# Side-chain swaps in a nanobody against a NIL domain-containing protein

Target, a NIL domain-containing protein from Chloroflexota: MVTRNLRLNYPPTLAGRPVLQELIRSFELKVNLRQAHITLEEGWLEASVEGDPREIARAIAWLESEGVKVDQLGET

Starting nanobody (VHH): QVQLQESGGGLVQPGGSLRLSCAASGTLSDIDVLGWYRQAPGKERELVASITLSGRTNYAESVEGRFTISRDNVKNTLYLQMNSLKPEDTAMYYCRDVERNSWGQGTQVTVSS

The predicted pose of the binder on its target:
């Protein structure tokens, strides 16, 4: 089990879509939200995710397939 | 430690096909999630397709039905078959080990009449 710090950057086309809820429900990860900036025109979240490294990688790939830009900020 | 090297890019006419390859210097079966990404001039790098060790795939909506990702863990190679290419597919294409956040150097694909 590892913890990774991520920044999720939403394009305007994803405004109003519950991406965080879908992430939490679709993957076996503990998600701790640290900061968020969500408007109708832009959005980003900074969160730590804790879980199996392979599950984290699957979640990142899924997020990116949906149009979310994911910056990996490091491990704790 | 795995190093990745892309090949197979080139110039092709709209409607044409290309097959990209990504050779790994290490054992590919140690990497669960592999992906192809692309970056057009002046744009951010975006996911094109990903594949897991078990064979589960994800595709960007813009390429679904036209592109096919596959992996050959015996040959340590990741592939991207690109059919029905459009000018908007023009970009530098990269392979990535998603788990380790490691990238190849890229191969250029240009779709132009």
């Amino acid at each position: 089990m590892v913890t990774r710090n991520l920044r999720l950057n939403y394009p305007p086309t994803l405004a109003g879509r519950p991406v965080l809820q879908e992430l939490i429900r679709s993957f076996e990860l503990k998600v701790n939200l640290r900061q968020a900036h969500i408007t109708l025109e832009e959005g980003w979240l900074e969160a730590s995710v804790e879980g199996d490294p392979r599950e984290i990688a699957r979640a990142i790939a899924w997020l990116e397939s949906e149009g979310v830009k994911v910056d990996q900020l490091g491990e704790t | 430690q795995v190093q990745l090297q892309e090949s197979g890019g080139g110039l092709v006419q709209p409607g044409g096909s290309l097959r990209l390859s990504c050779a790994a210097s290490g054992t590919l079966s140690d990497i669960d999630v592999l992906g192809w990404y692309r970056q057009a001039p002046g744009k951010e790098r975006e996911l094109v397709a990903s594949i897991t060790l078990s064979g589960r795939t994800n595709y960007a909506e813009s390429v679904e039905g036209r592109f096919t990702i596959s992996r050959d863990n015996v040959k340590n190679t990741l592939y991207l078959q690109m059919n029905s290419l459009k000018p908007e597919d023009t970009a530098m294409y990269y392979c990535r080990d998603v788990e380790r956040n490691s990238w190849g150097q890229g191969t250029q694909v240009t779709v132009s009449s």

The target site combines helical residues between Pro53 and Ser65 with strand residues Val2, Arg4, Leu6 and Lys69 to Gln72. Numbering is sequential along each chain, not by an antibody scheme.

All structures and outcomes are computed predictions, not laboratory measurements. Each variant is compared with the template, the best design so far. The first template is the starting nanobody, which has no reliable placement on the target.

## Variant 1

Should T52A + Y59L + E99D be adopted, the target is expected to be held more weakly. The swaps shrink two CDR2 side chains and shorten a CDR3 acid. Neither design is placed reliably, so contacts cannot explain the decline.

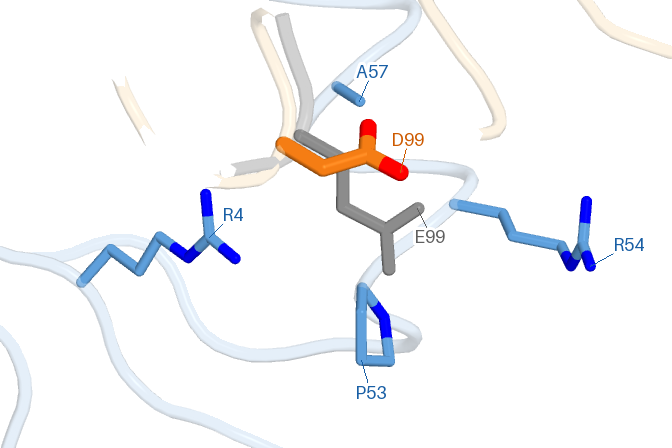
E99D, with the old side chain gray, the new one orange, and target Arg4, Pro53, Arg54 and Ala57 blue. The close-ups each come from a single predicted structure, whose polar contacts are dashed; some don't hold up in repeat predictions, and the text doesn't count them.

## Variant 2

E99Y + N101F is flagged as probably looser than the template in the prediction. Two polar CDR3 residues become aromatic, but the added ring surface yields no dependable pose.

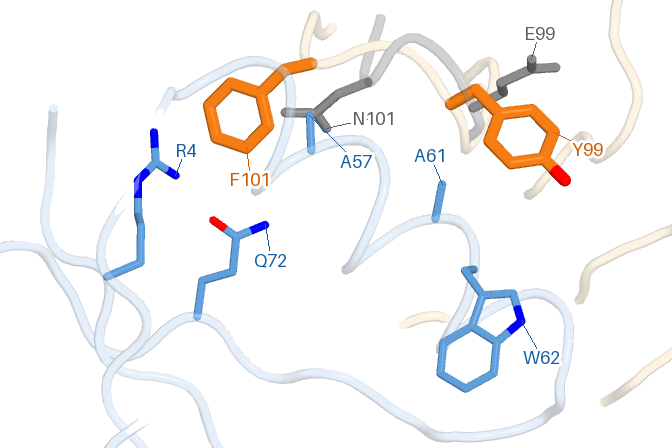
E99Y + N101F near target Arg4, Ala57 and Gln72, with the old binder overlaid on the new pose.

## Variant 3

In the T52W + R56W + R96G variant, the binder's predicted hold is weaker. CDR2 gains two bulky rings, and CDR2 and CDR3 each lose a positive charge. Placement remains uncertain.

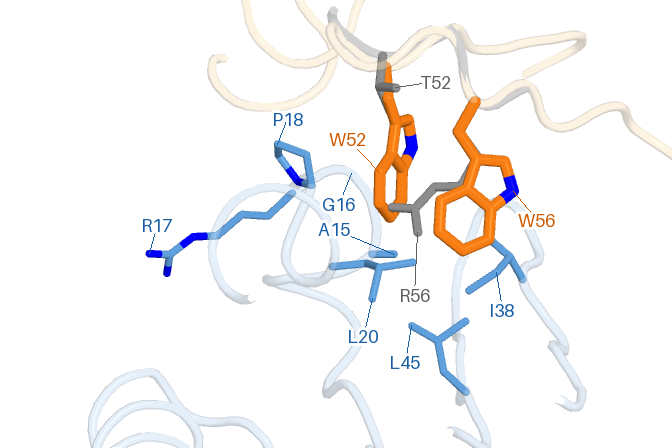
T52W + R56W near target Arg17, Pro18 and Leu20, with the old binder overlaid on the new pose.

## Variant 4

Our model estimates that S29L + I31L + L53F diminishes binding. CDR1 becomes more hydrophobic and CDR2 gains a ring, with no trustworthy contacts to interpret.

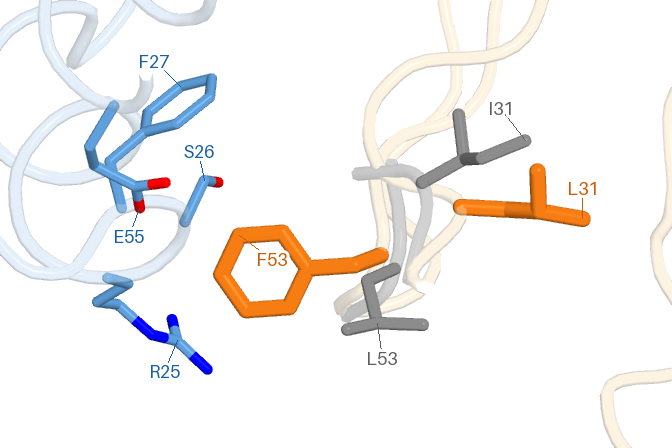
I31L + L53F near target Arg25, Ser26 and Phe27, with the old binder overlaid on the new pose.

## Variant 5

Should D32Y + R96S + V98F be adopted, a weaker hold is predicted. CDR1 and CDR3 each lose a charge and gain a ring, and the binder still finds no settled position.

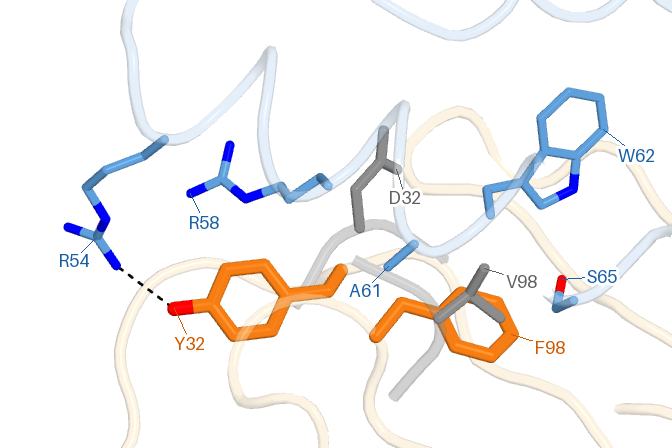
D32Y + V98F near target Arg54, Arg58 and Ala61, with the old binder overlaid on the new pose.

## Variant 6

The prediction flags S50V + T52S + R96H as probably looser than the template. Two small CDR2 residues change, and a mostly neutral histidine replaces a CDR3 arginine. The unresolved pose leaves the cause open.

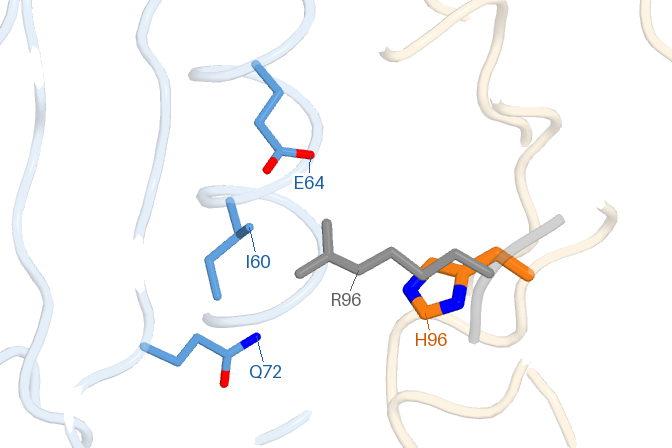
R96H with target Ile60, Glu64 and Gln72.

## Variant 7

In the N58S + E99V + N101S variant, the modelled hold is weaker. Side chains shrink in CDR2 and CDR3 without producing a defined interface. The starting nanobody remains the template.

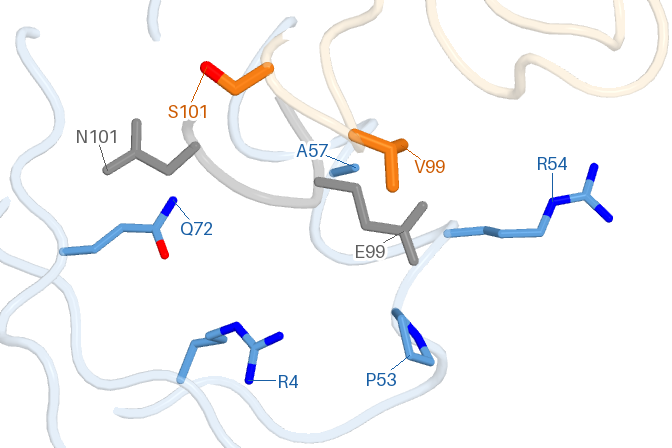
E99V + N101S with target Arg4, Pro53, Ala57 and Gln72.

## Variant 8

Our model estimates that D32E + T52Q + N58F boosts binding, and this variant becomes the template. A credible pose appears against the target helix. In CDR1, Glu32 lies against target Arg54 and Arg58 and forms a salt bridge with the latter. In CDR2, Gln52 also meets target Arg58, while Phe58 rests on target Ser65.

Glutamate reaches one carbon farther than aspartate, which may suit this basic patch, although no swap is tested alone.

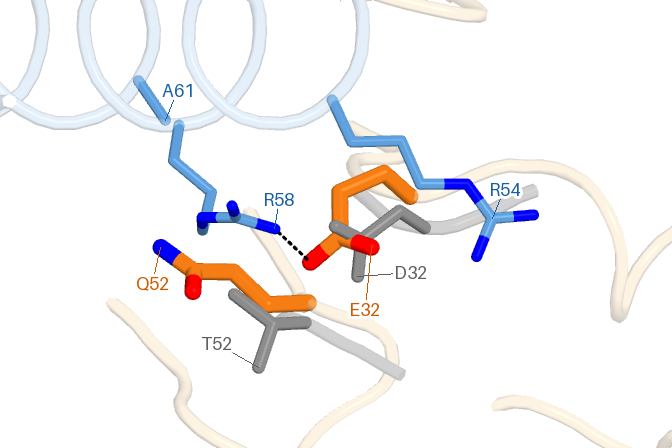
D32E + T52Q with target Arg54, Arg58 and Ala61.

## Variant 9

Should F58H + R96E + E99Q be adopted, the target is expected to be held far more weakly. In the template, binder Phe58 touches target Ser65, binder Arg96 pairs with target Glu64, and binder Glu99 meets target Pro53, Arg54 and Ala57. The variant has no reliable pose, plausibly because the charge reversal at position 96 sets two acids against each other.

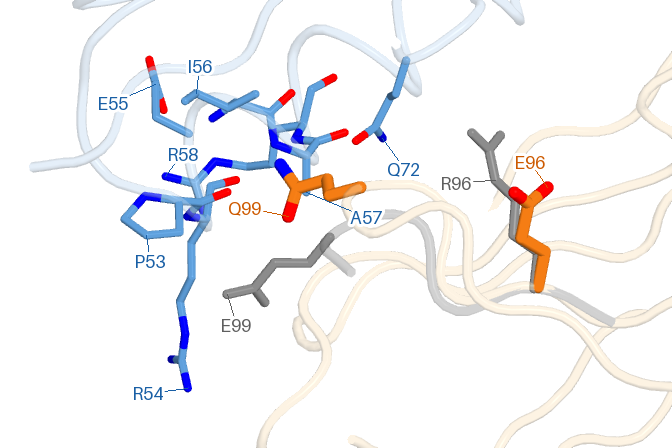
R96E + E99Q overlaid on the template's pose, with target Pro53, Arg54, Ala57 and Gln72.

## Variant 10

V33W + E99L is flagged as probably much looser than the template in the prediction. Binder Val33 fits against target Ala57 and Arg58, where tryptophan may be too bulky. Leucine also removes the binder's acid beside target Arg54. Either change could account for the loss of a defined pose.

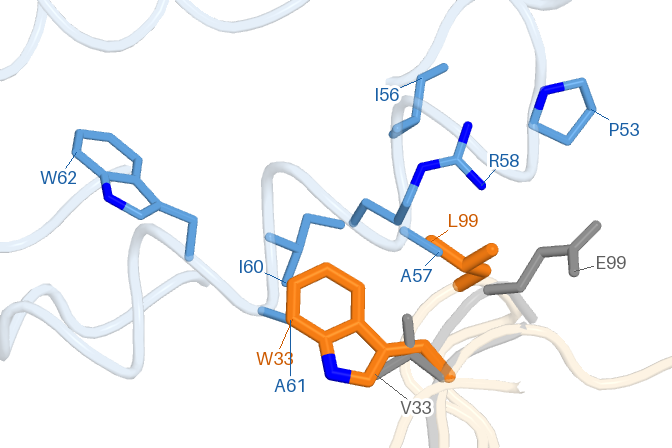
V33W + E99L overlaid on the template's pose, with target Pro53, Ala57, Arg58 and Ala61.

## Variant 11

In the E32L + Q52N + N101D variant, the predicted hold is far weaker. Leucine cannot keep the salt bridge to target Arg58, and asparagine has less reach toward that residue. Binder Asn101 hydrogen-bonds to target Glu75, which would likely repel an aspartate. The placement becomes uncertain.

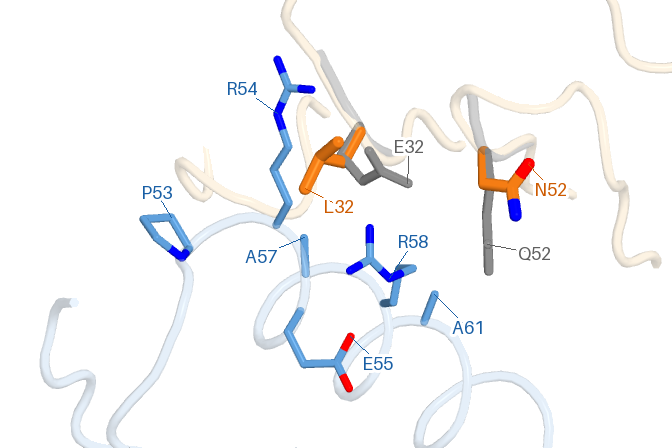
E32L + Q52N overlaid on the template's pose, with target Arg54, Ala57 and Arg58.

## Variant 12

Our model estimates that Q52N + R96K + E99D greatly diminishes binding. Every charge is preserved, yet no dependable pose survives. The template's contacts with target Arg58, Glu64 and the Pro53 end of the helix may therefore depend on side-chain length and shape as well.

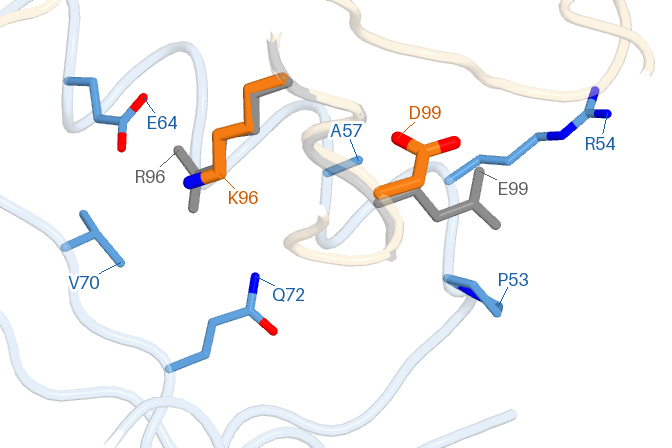
R96K + E99D overlaid on the template's pose, with target Pro53, Arg54 and Glu64.

## Variant 13

Should V98A + N101S be adopted, a far weaker hold is predicted. Binder Val98 covers target Ala57 and Ile60, while binder Asn101 contacts target Gln72 and Glu75. Trimming both leaves the pose unresolved, suggesting that CDR3 needs enough bulk to reach this surface.

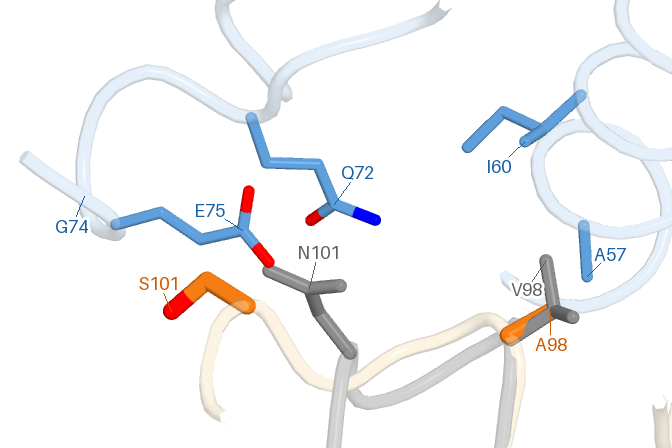
V98A + N101S overlaid on the template's pose, with target Ala57, Ile60, Gln72 and Glu75.

## Variant 14

The prediction flags V98F + N101F as probably much tighter than the template, and both swaps carry forward. Binder Phe98 keeps target Ala57 and Ile60 and adds Ala61. Binder Phe101 gives up the hydrogen bond to target Glu75 but spreads from Gln72 onto Leu6, Ile60, Val70 and Asp71. Binder Glu99 loses touch with target Ala57.

The rings likely bury hydrophobic surface between helix and strands, though their shares cannot be separated. Both appeared in unfavorable combinations (variants 2 and 5), so their benefit may require an established pose.

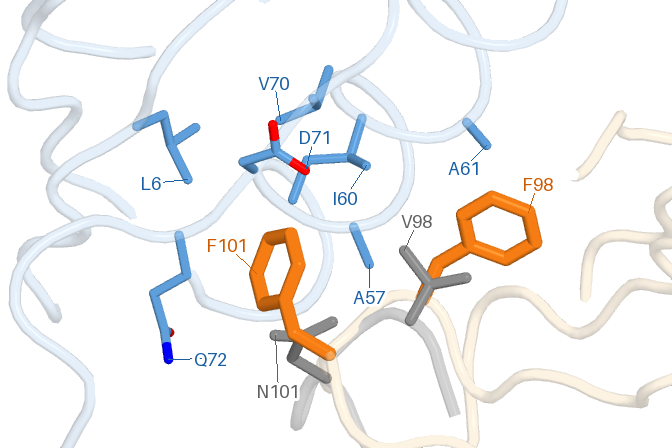
V98F + N101F with target Leu6, Ile60, Ala61, Val70 and Gln72.

## Variant 15

In the L28I + S54D + E99Y variant, the modelled hold is stronger, and all three swaps enter the template. Binder positions 28 and 54 make no lasting contact before or after. Where binder Glu99 touched only target Pro53, tyrosine adds target Val2, Arg4 and Ile56, with a backbone hydrogen bond to Arg4. Binder Val33 gains target Ala61, while binder Phe98 loses target Ala57.

The tyrosine, spanning helix and strand, is the likeliest contributor. It is not isolated, however, and variant 2 suggests that its value depends on context.

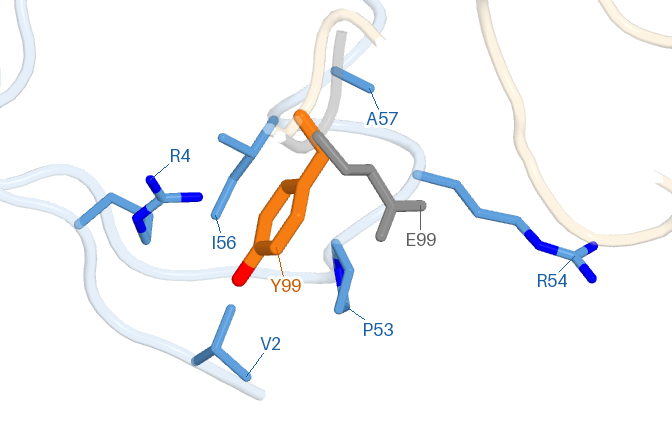
E99Y with target Val2, Arg4, Pro53 and Ile56.

## Variant 16

Our model estimates that V33S + Y99H + F101S sharply diminishes binding. Serines replace the binder's valine against the helix and its phenylalanine against target Leu6, Ile60 and Val70, while histidine offers a smaller ring than tyrosine. Reduced nonpolar packing may explain why no reliable pose remains.

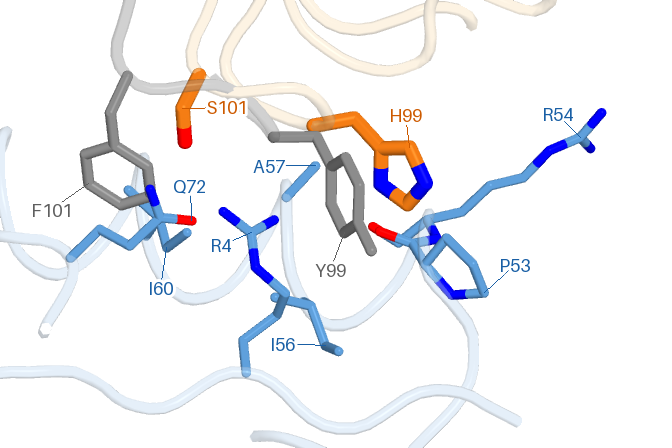
Y99H + F101S overlaid on the template's pose, with target Arg4, Pro53, Ile56 and Ile60.

## Variant 17

Should E32R + V33I + F101D be adopted, the target is expected to be held far more weakly. Binder Arg32 would face like charges at target Arg54 and Arg58, isoleucine adds bulk against the helix, and aspartate brings charge to a largely hydrophobic patch. Any of these could unsettle the pose, which is no longer defined.

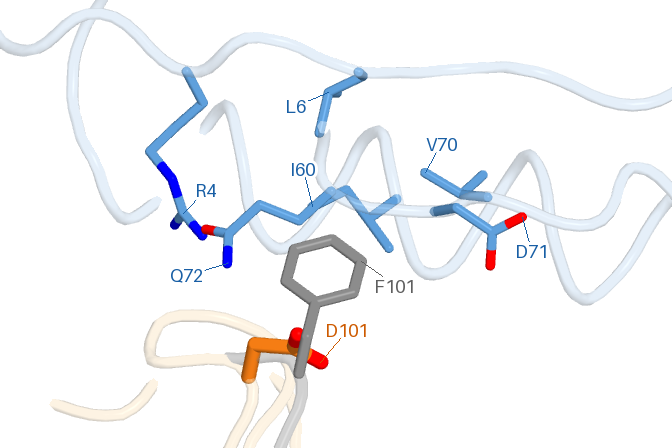
F101D overlaid on the template's pose, with target Leu6, Ile60, Val70 and Asp71.

## Variant 18

D30G + F58L + F98L is flagged as probably much looser than the template in the prediction. Binder Leu58 loses target Ser65 and only grazes Ala61. Binder Leu98 keeps target Ala61 but loses Ile60 and Glu64. Elsewhere, binder Val33 loses target Ala61, and binder Tyr99 trades target Val2 for Ala57.

The leucines seem unable to cover what the rings did. Binder position 30 makes no persistent contact either way, although glycine could loosen CDR1.

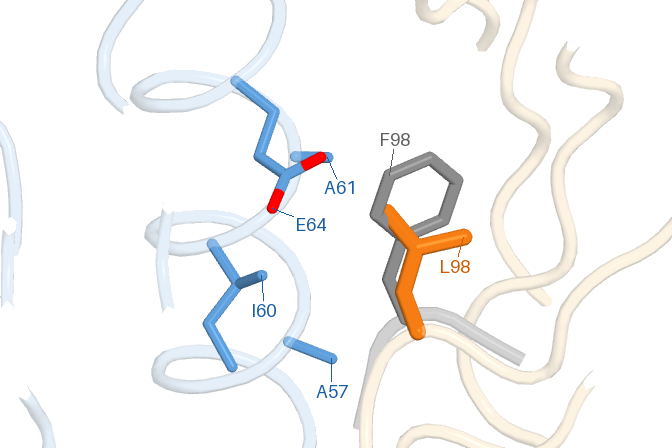
F98L with target Ala57, Ile60, Ala61 and Glu64.

## The final design and what the target favors

Variant 15 is the best overall, with predicted binding far stronger than the start. It carries L28I + D32E + T52Q + S54D + N58F + V98F + E99Y + N101F.

Final sequence: QVQLQESGGGLVQPGGSLRLSCAASGTISDIEVLGWYRQAPGKERELVASIQLDGRTFYAESVEGRFTISRDNVKNTLYLQMNSLKPEDTAMYYCRDFYRFSWGQGTQVTVSS

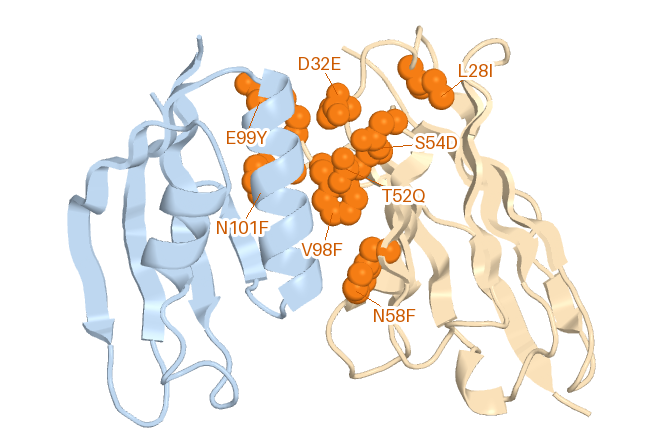
The final complex, with the target pale blue, the binder pale orange and side chains that differ from the start as orange spheres.

The predictions favor an aromatic CDR3 across helix and strands: binder Phe98 on target Ile60 and Ala61, binder Tyr99 on target Val2, Arg4, Pro53 and Ile56, and binder Phe101 on target Leu6, Ile60 and Val70. Two salt bridges accompany the rings, from binder Glu32 to target Arg58 and from binder Arg96 to target Glu64. A compact hydrophobic residue suits binder position 33, and phenylalanine suits position 58. In the unchanged framework, Tyr37 hydrogen-bonds to target Glu64, Arg45 makes a backbone hydrogen bond with target Lys69, and Leu47 lies against target Glu64 and Ser65.

The predictions disfavor combinations that remove or reverse the paired charges, shorten contacting side chains, or replace the rings with smaller or polar groups. Added aromatics are not favored in themselves: here, the CDR3 rings accompany gains only once binder Glu32, Gln52 and Phe58 are in place.